# Varying a minibinder against a putative plasmid antidote protein

The target was a bacterial protein annotated as a putative plasmid maintenance system antidote protein.

Target sequence: MTSKSRNTTTKSTQRRPKLAPVHPGEILKETLDDFGLSMNRLAQEIRVPANRISAIVAGQRAITGETALRLGRYFGTTPAYWMNMQARYDLETARDEWEFRIESEIRPRSAA

The site was mostly helical, with a hydrophobic patch bordered by acidic side chains and loops. The binder was a helical miniprotein of 85 residues.

Starting binder: ELTLFRGLRELEDNGARPEDVLREAIRHKREVRRAAEEAGLAEAAEAPARRAKRLVRSMLIILRYAFGVDFDYDYIMGLLDAEDQ

Predicted complex (target, then binder):
Amino acid sequence: MTSKSRNTTTKSTQRRPKLAPVHPGEILKETLDDFGLSMNRLAQEIRVPANRISAIVAGQRAITGETALRLGRYFGTTPAYWMNMQARYDLETARDEWEFRIESEIRPRSAA
Amino acid sequence: ELTLFRGLRELEDNGARPEDVLREAIRHKREVRRAAEEAGLAEAAEAPARRAKRLVRSMLIILRYAFGVDFDYDYIMGLLDAEDQ
């Protein structure tokens, strides 16, 4: 007779501060400011249309793999640096929009 | 001179620990304010101090987003905001 009570359900203490997702364009803008570079000059240096850079900085356009390669070559960072920031932004944005619905619609595969 | 990009190079190239890079950014922000106060130029230091605080914010974001290291953003930025009062 060793029936033990299960671990008590703890109240969720997960109170994540609500930091709005940060588009990697904000970091690109800070990088430009650090170097004293205009968006137009950066676009010229990495051979892309100027509106691509301005749209990224404004948070209106994603950094694609191609753009990450060009930025990495120019600034000397890894392309993964830019892609990791974009991926995190995409995930956090999607979580804000979809997480409740997804959790209500999909049962986890692990059957515990 | 401390810039966002220098902090990034320390992380990627030199194996600096994330907490040390963040600590240096915070120290820089505090030094900018302290040095200006000691020189009697507090108003002239406001723009550099705002830039230094923005650097701390950007470093927190980079560490979280690009390197997967999550420091308490609200606590740290709140502390720096309070120190500016």

The target's I27, F35, F75, Y81 and M85 contributed the patch, E26, E30 and D34 formed an acidic edge, and G76 to T78 made a neighbouring loop. The binder met this surface mainly through helices 1 and 3. All structures and binding effects described here were computed, not measured. Each round tested a binder mutation against the template, meaning the best design up to that point.

## Round 1: L4->R

L4->R was expected to hurt badly. In helix 1, the binder's L4 had made a backbone hydrogen bond to target D34, and with arginine no reliable complex emerged. A backbone contact alone did not explain such sensitivity to the side chain.

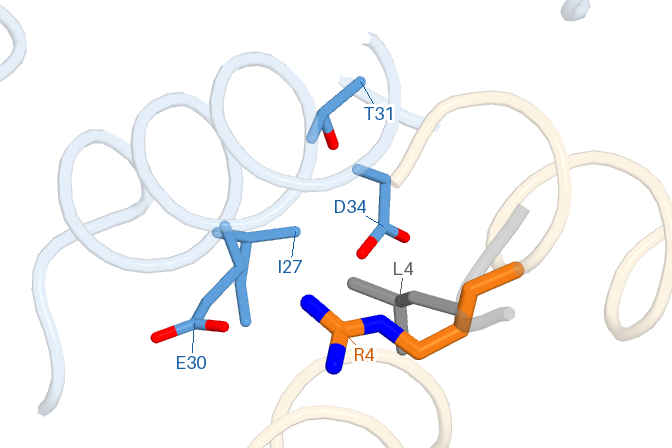
L4->R overlaid on the template's pose, with the old side chain gray, the new one orange, and target I27, E30, T31 and D34 blue. Here and below, any dashes link polar atoms that lie close in one sampled model; the discussion ignores those that don't recur across predictions.

## Round 2: R64->E

In silico, R64->E underperformed severely. The helix 3 arginine had rested against target R88 and made a backbone hydrogen bond to it, despite their like charges. Glutamate might have seemed a better partner, but the binder's placement became uncertain, possibly through repulsion from the target's nearby E92.

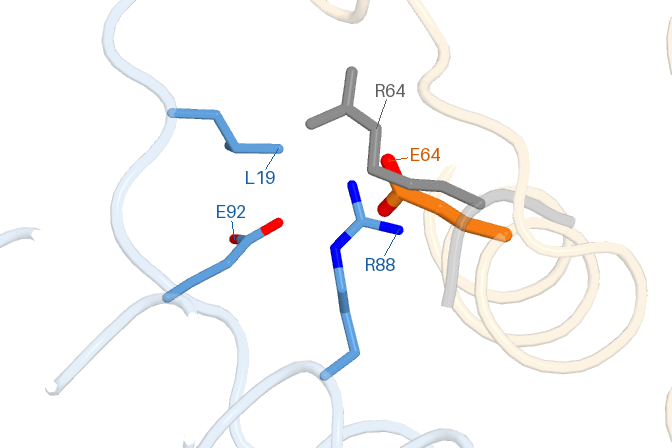
R64->E superimposed on the template's pose, beside target L19, R88 and E92.

## Round 3: L4->D

A large drop in affinity was predicted for L4->D. The backbone bond to target D34 could no longer be assessed, because the variant had no dependable docking. With both charges disfavored, the position probably needed leucine's nonpolar character.

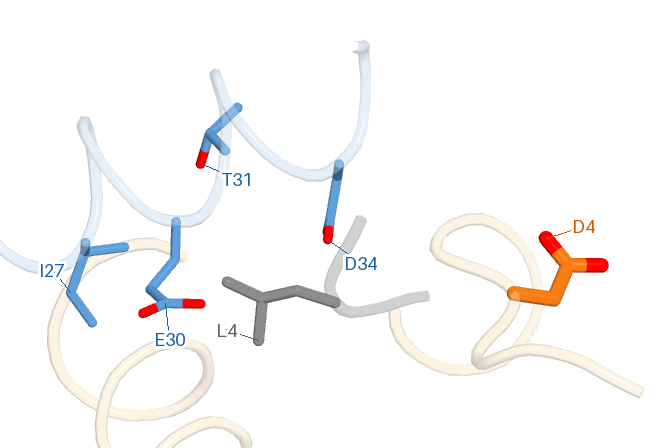
L4->D laid onto the template's pose, near target I27, E30, T31 and D34.

## Round 4: F5->I

F5->I outperformed the starting design in silico and became the template. The helix 1 phenylalanine had touched target T31, F35, F75 and T77, and isoleucine kept all but T77. Binder R9 gained a hydrogen bond to the target's F75 backbone, and binder E12 added packing and a hydrogen bond to the backbone of target T78, although binder F67 lost target Y81. The smaller side chain may have let the helix settle against the loop.

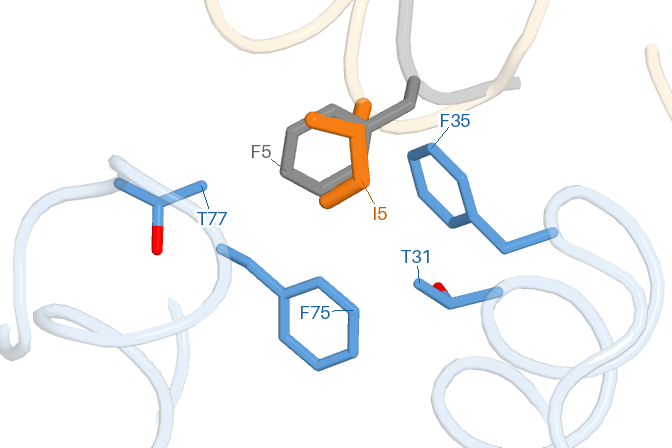
F5->I among target T31, F35, F75 and T77.

## Round 5: E12->W

E12->W was expected to reduce affinity sharply. The helix 1 glutamate had lain against target T78, hydrogen bonding to both its side chain and its backbone. Tryptophan gave no trustworthy pose, presumably because its bulky ring could not accept those bonds.

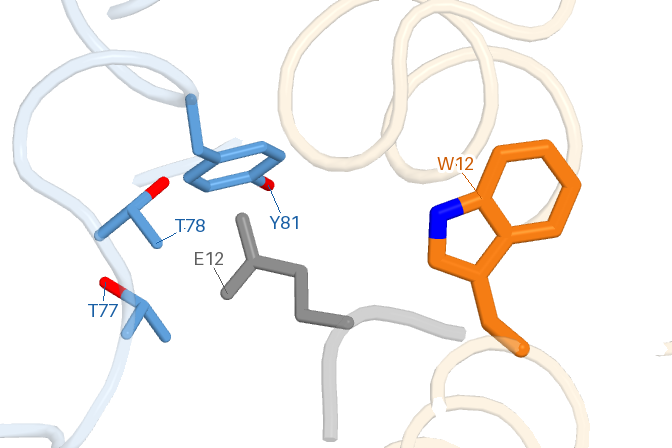
E12->W placed on the template's pose, with target T77, T78 and Y81.

## Round 6: I61->Y

The I61->Y variant fell far below the template in silico. Isoleucine had made a nonpolar contact from helix 3 to target V22, whereas tyrosine left the binding mode unresolved. Its long, hydroxyl-tipped ring was probably too large or too polar there.

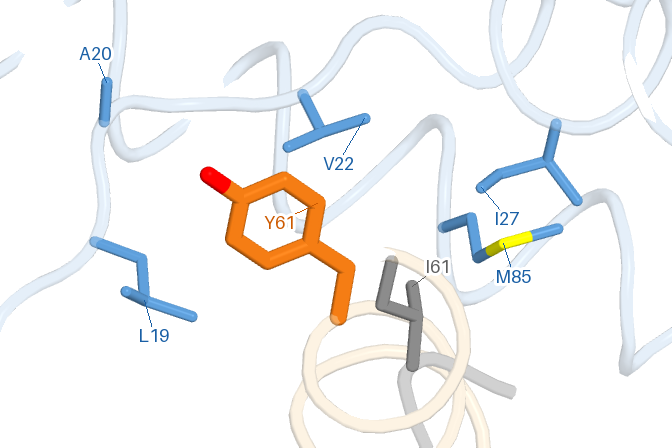
I61->Y with target L19, A20, V22, I27 and M85.

## Round 7: I5->K

I5->K was expected to hurt greatly. The binder's isoleucine had nestled among target T31, F35 and F75, and no convincing complex formed with lysine. The likely cost was burying a charge against a largely aromatic surface.

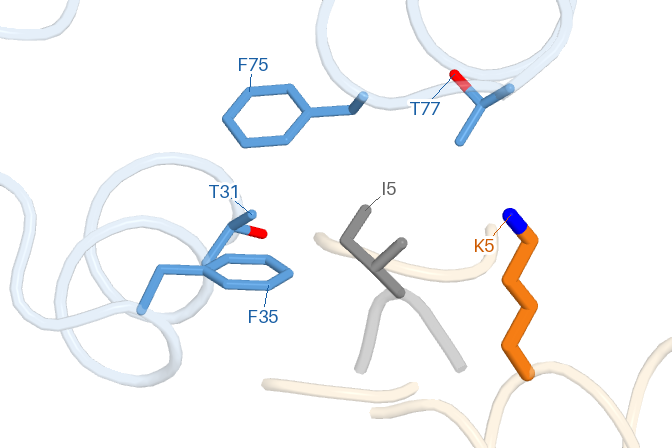
I5->K overlaid on the template's pose, among target T31, F35, F75 and T77.

## Round 8: R9->F

With R9->F, computed performance fell steeply. The helix 1 arginine's hydrogen bond to the backbone of target F75 gave way to ring packing against target G76 and T77. Binder I5 lost target F75, binder L8 lost target T77, and binder E12 lost its bond to the target's T78 backbone. New contacts from binder R51 to target D34 and binder R64 to target R88 apparently could not offset a loosened helix 1.

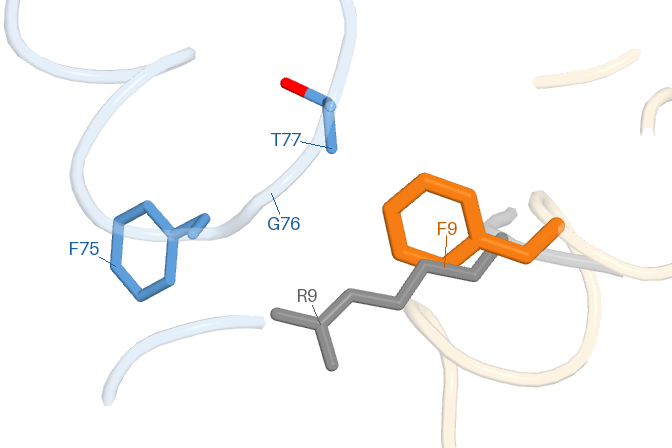
R9->F beside target F75, G76 and T77.

## Round 9: R54->P

R54->P was predicted to weaken binding drastically. Arginine had formed a salt bridge with target E30, and the proline variant could not be placed reliably. Proline removed the charge and probably also distorted helix 3, effects this round could not separate.

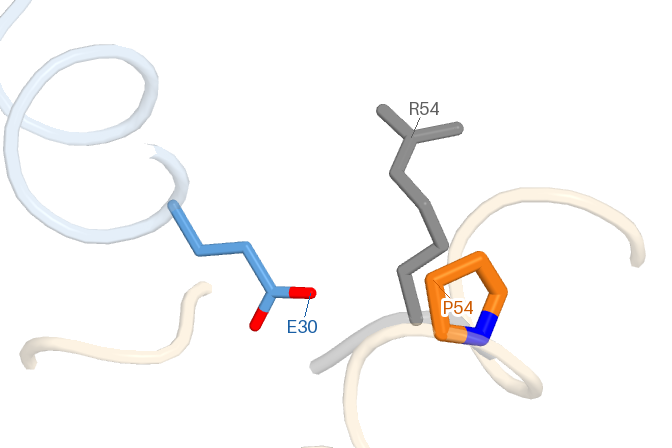
R54->P opposite target E30.

## Round 10: I62->W

I62->W underperformed by a wide margin in silico. The helix 3 isoleucine had fitted against target I27 and Y81. Tryptophan produced no credible arrangement, suggesting that this part of the patch had little room to spare.

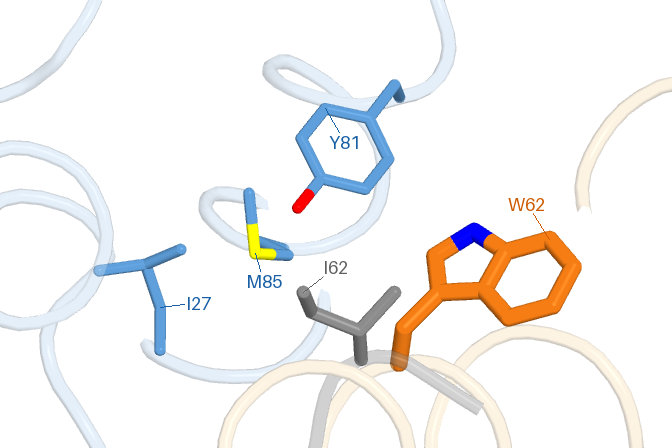
I62->W with target I27, Y81 and M85.

## Round 11: A66->S

A66->S was expected to reduce affinity. The helix 3 alanine had touched target Y81 and M85 and made a backbone hydrogen bond to target N84. Serine kept the Y81 and N84 contacts and added a hydrogen bond to the Y81 backbone, but lost M85. The new bond may not have repaid the cost of removing water from the hydroxyl.

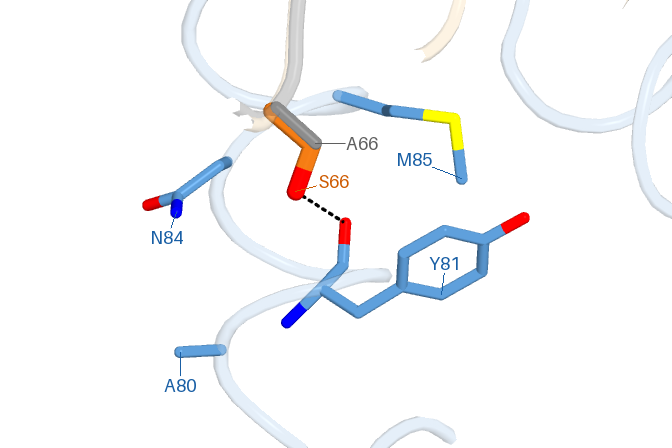
A66->S near target A80, Y81, N84 and M85.

## Round 12: R64->Q

The template outperformed R64->Q in silico. Glutamine preserved the backbone hydrogen bond to target R88 and removed the close approach of positive charges. The contacts therefore did not explain the decline, though it suggested that arginine contributed more than the repulsion cost.

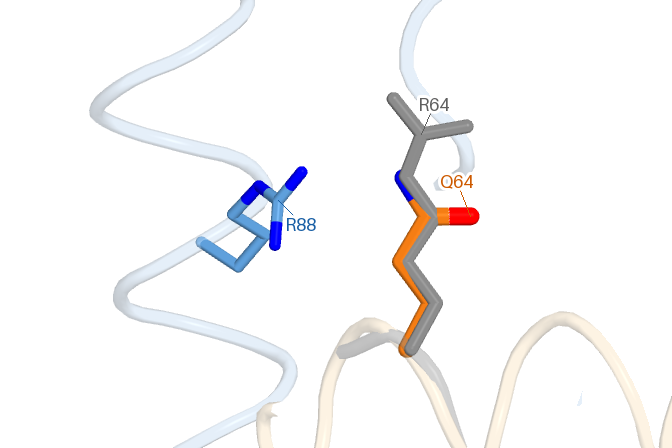
R64->Q next to target R88.

## Round 13: I62->F

A heavy loss of affinity was expected from I62->F. Where isoleucine had met target I27 and Y81, phenylalanine left the complex poorly defined. As with tryptophan, an aromatic ring seemed to be the wrong shape for the space, however hydrophobic.

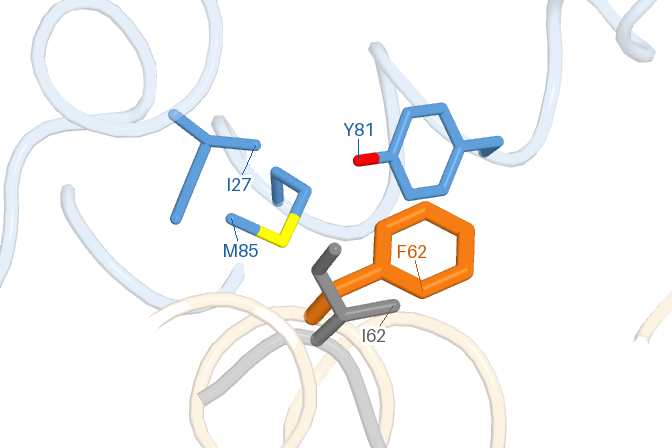
I62->F superimposed on the template's pose, with target I27, Y81 and M85.

## Round 14: L55->R

L55->R was expected to help, and it joined F5->I in the template. The helix 3 leucine had made no persistent contact with the target, while arginine formed a salt bridge to target D34. The gain plausibly came from pairing an idle position with the acidic edge.

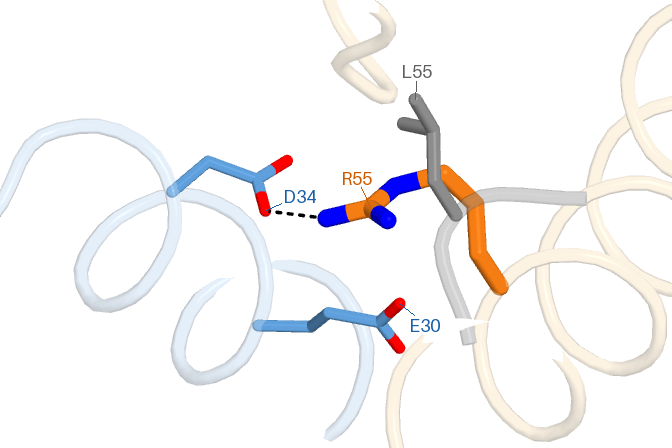
L55->R facing target E30 and D34.

## Round 15: L8->V

L8->V strongly outperformed the template in silico and was carried forward. Valine touched target T77 and Y81 from helix 1, just as leucine had. Elsewhere, the model picked up packing of binder T3 against target F35 and binder F67 against target Y81, along with the salt bridge from binder R54 to target E30. Binder R9 lost its bond to the target's F75 backbone. The shorter side chain may have let the wider interface close more snugly.

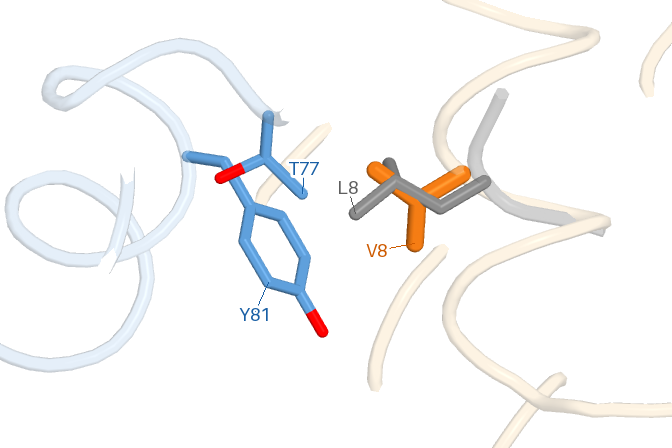
L8->V against target T77 and Y81.

## Round 16: R64->Y

R64->Y left predicted affinity about the same, so the template kept arginine. By now that arginine had a salt bridge to target E92 as well as its backbone bond to target R88. Tyrosine instead lay against R88 and hydrogen bonded to E92, apparently an even trade.

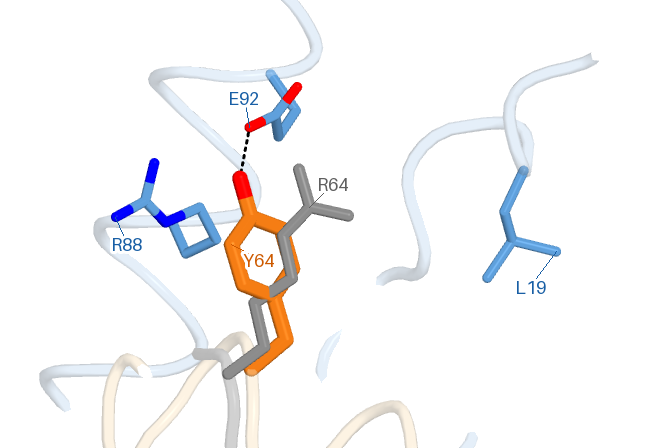
R64->Y among target L19, R88 and E92.

## Round 17: Y73->F

Y73->F made no appreciable difference in silico and was not adopted. Either ring reached from helix 4 to target L19, suggesting that the hydroxyl added little.

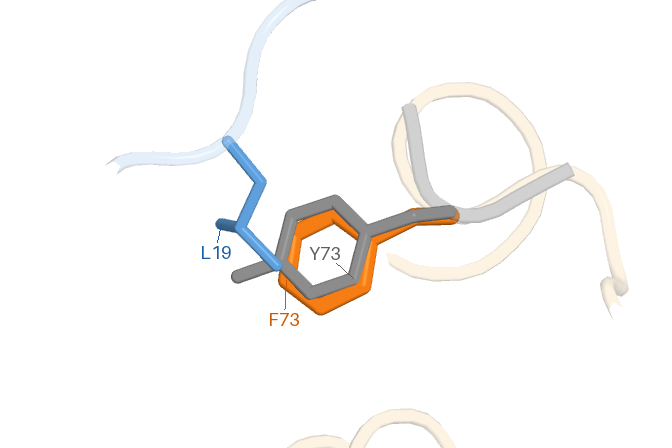
Y73->F beside target L19.

## Round 18: A66->L

A66->L was expected to hurt. Leucine extended alanine's packing from target Y81 to N84 and M85, but gave up the backbone hydrogen bond to N84. Binder I5 exchanged target F35 for T77, binder V8 and R9 lost target T77 and G76 respectively, and binder R51 picked up target D33. The added bulk seemed to shift the binder across the site.

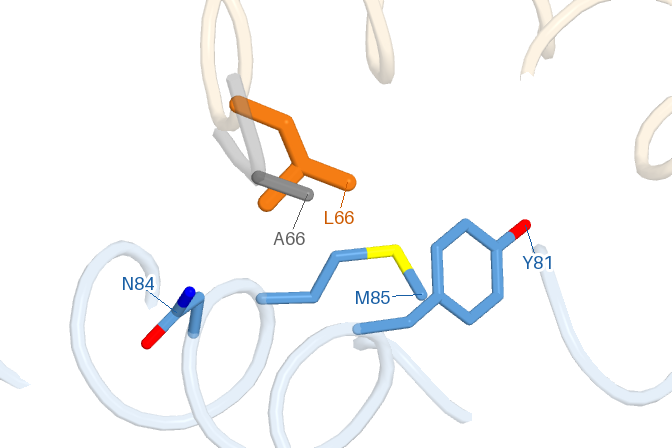
A66->L with target Y81, N84 and M85.

## Round 19: L4->F

L4->F underperformed in silico. Phenylalanine retained leucine's packing against target E30 and backbone bond to target D34, and also leaned on D34. However, binder T3 lost target F35, and binder R54 lost its salt bridge to target E30, so the ring may have displaced its neighbours.

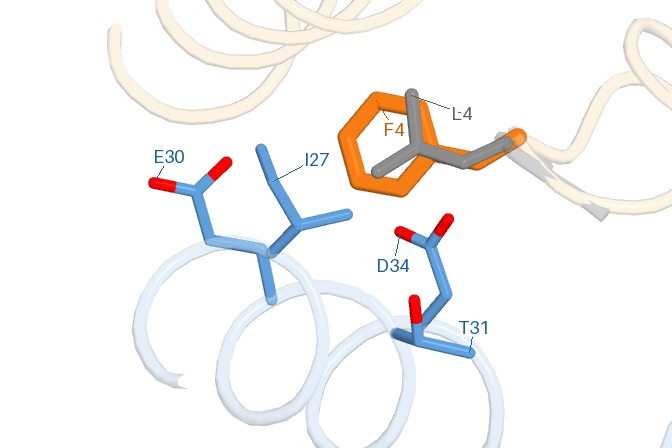
L4->F near target I27, E30, T31 and D34.

## The final design

The best design was the template from round 15, carrying F5->I + L8->V + L55->R. It far outperformed the start in silico, and its interface was predicted with confidence.

Final binder: ELTLIRGVRELEDNGARPEDVLREAIRHKREVRRAAEEAGLAEAAEAPARRAKRRVRSMLIILRYAFGVDFDYDYIMGLLDAEDQ

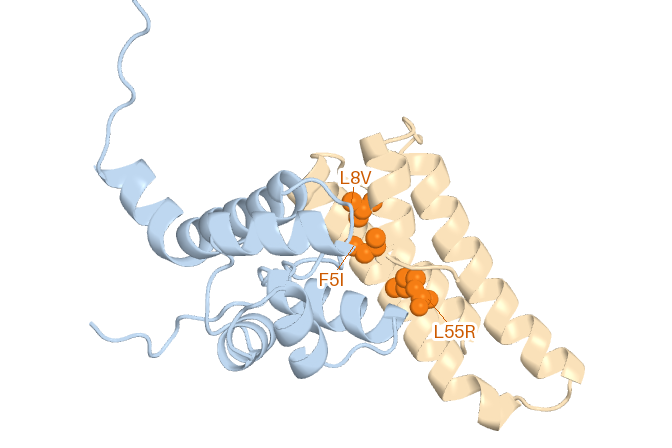
The whole final complex, with the target pale blue, the binder pale orange, and the side chains changed by F5->I + L8->V + L55->R as orange spheres.

## What this target wanted from a binder

At the hydrophobic patch, the predictions favored compact aliphatic side chains: binder I5 against target T31, F35 and F75, binder V8 against target T77 and Y81, and binder I61 and I62 across target V22, I27 and Y81. Alanine was preferred at binder position 66, and leucine at position 4. Binder Y65 spanned target V22, M85, R88 and Y89, but was never varied.

Around the patch, they favored polar partners. Binder arginines 54, 55 and 57 paired with target E30, D34 and E26 respectively, while binder R9 and E12 engaged the target's G76 to T78 loop. Binder position 64 accepted arginine or tyrosine, both able to reach target E92, and binder position 73 accepted tyrosine or phenylalanine.

On the binder, the predictions argued against charges at 4 or 5, aromatic rings at 4, 5, 9, 12, 61 or 62, serine or leucine at 66, glutamate or glutamine at 64, and proline at 54. Overall, they favored modest hydrophobic side chains in the centre and positive charges along the target's acidic edge.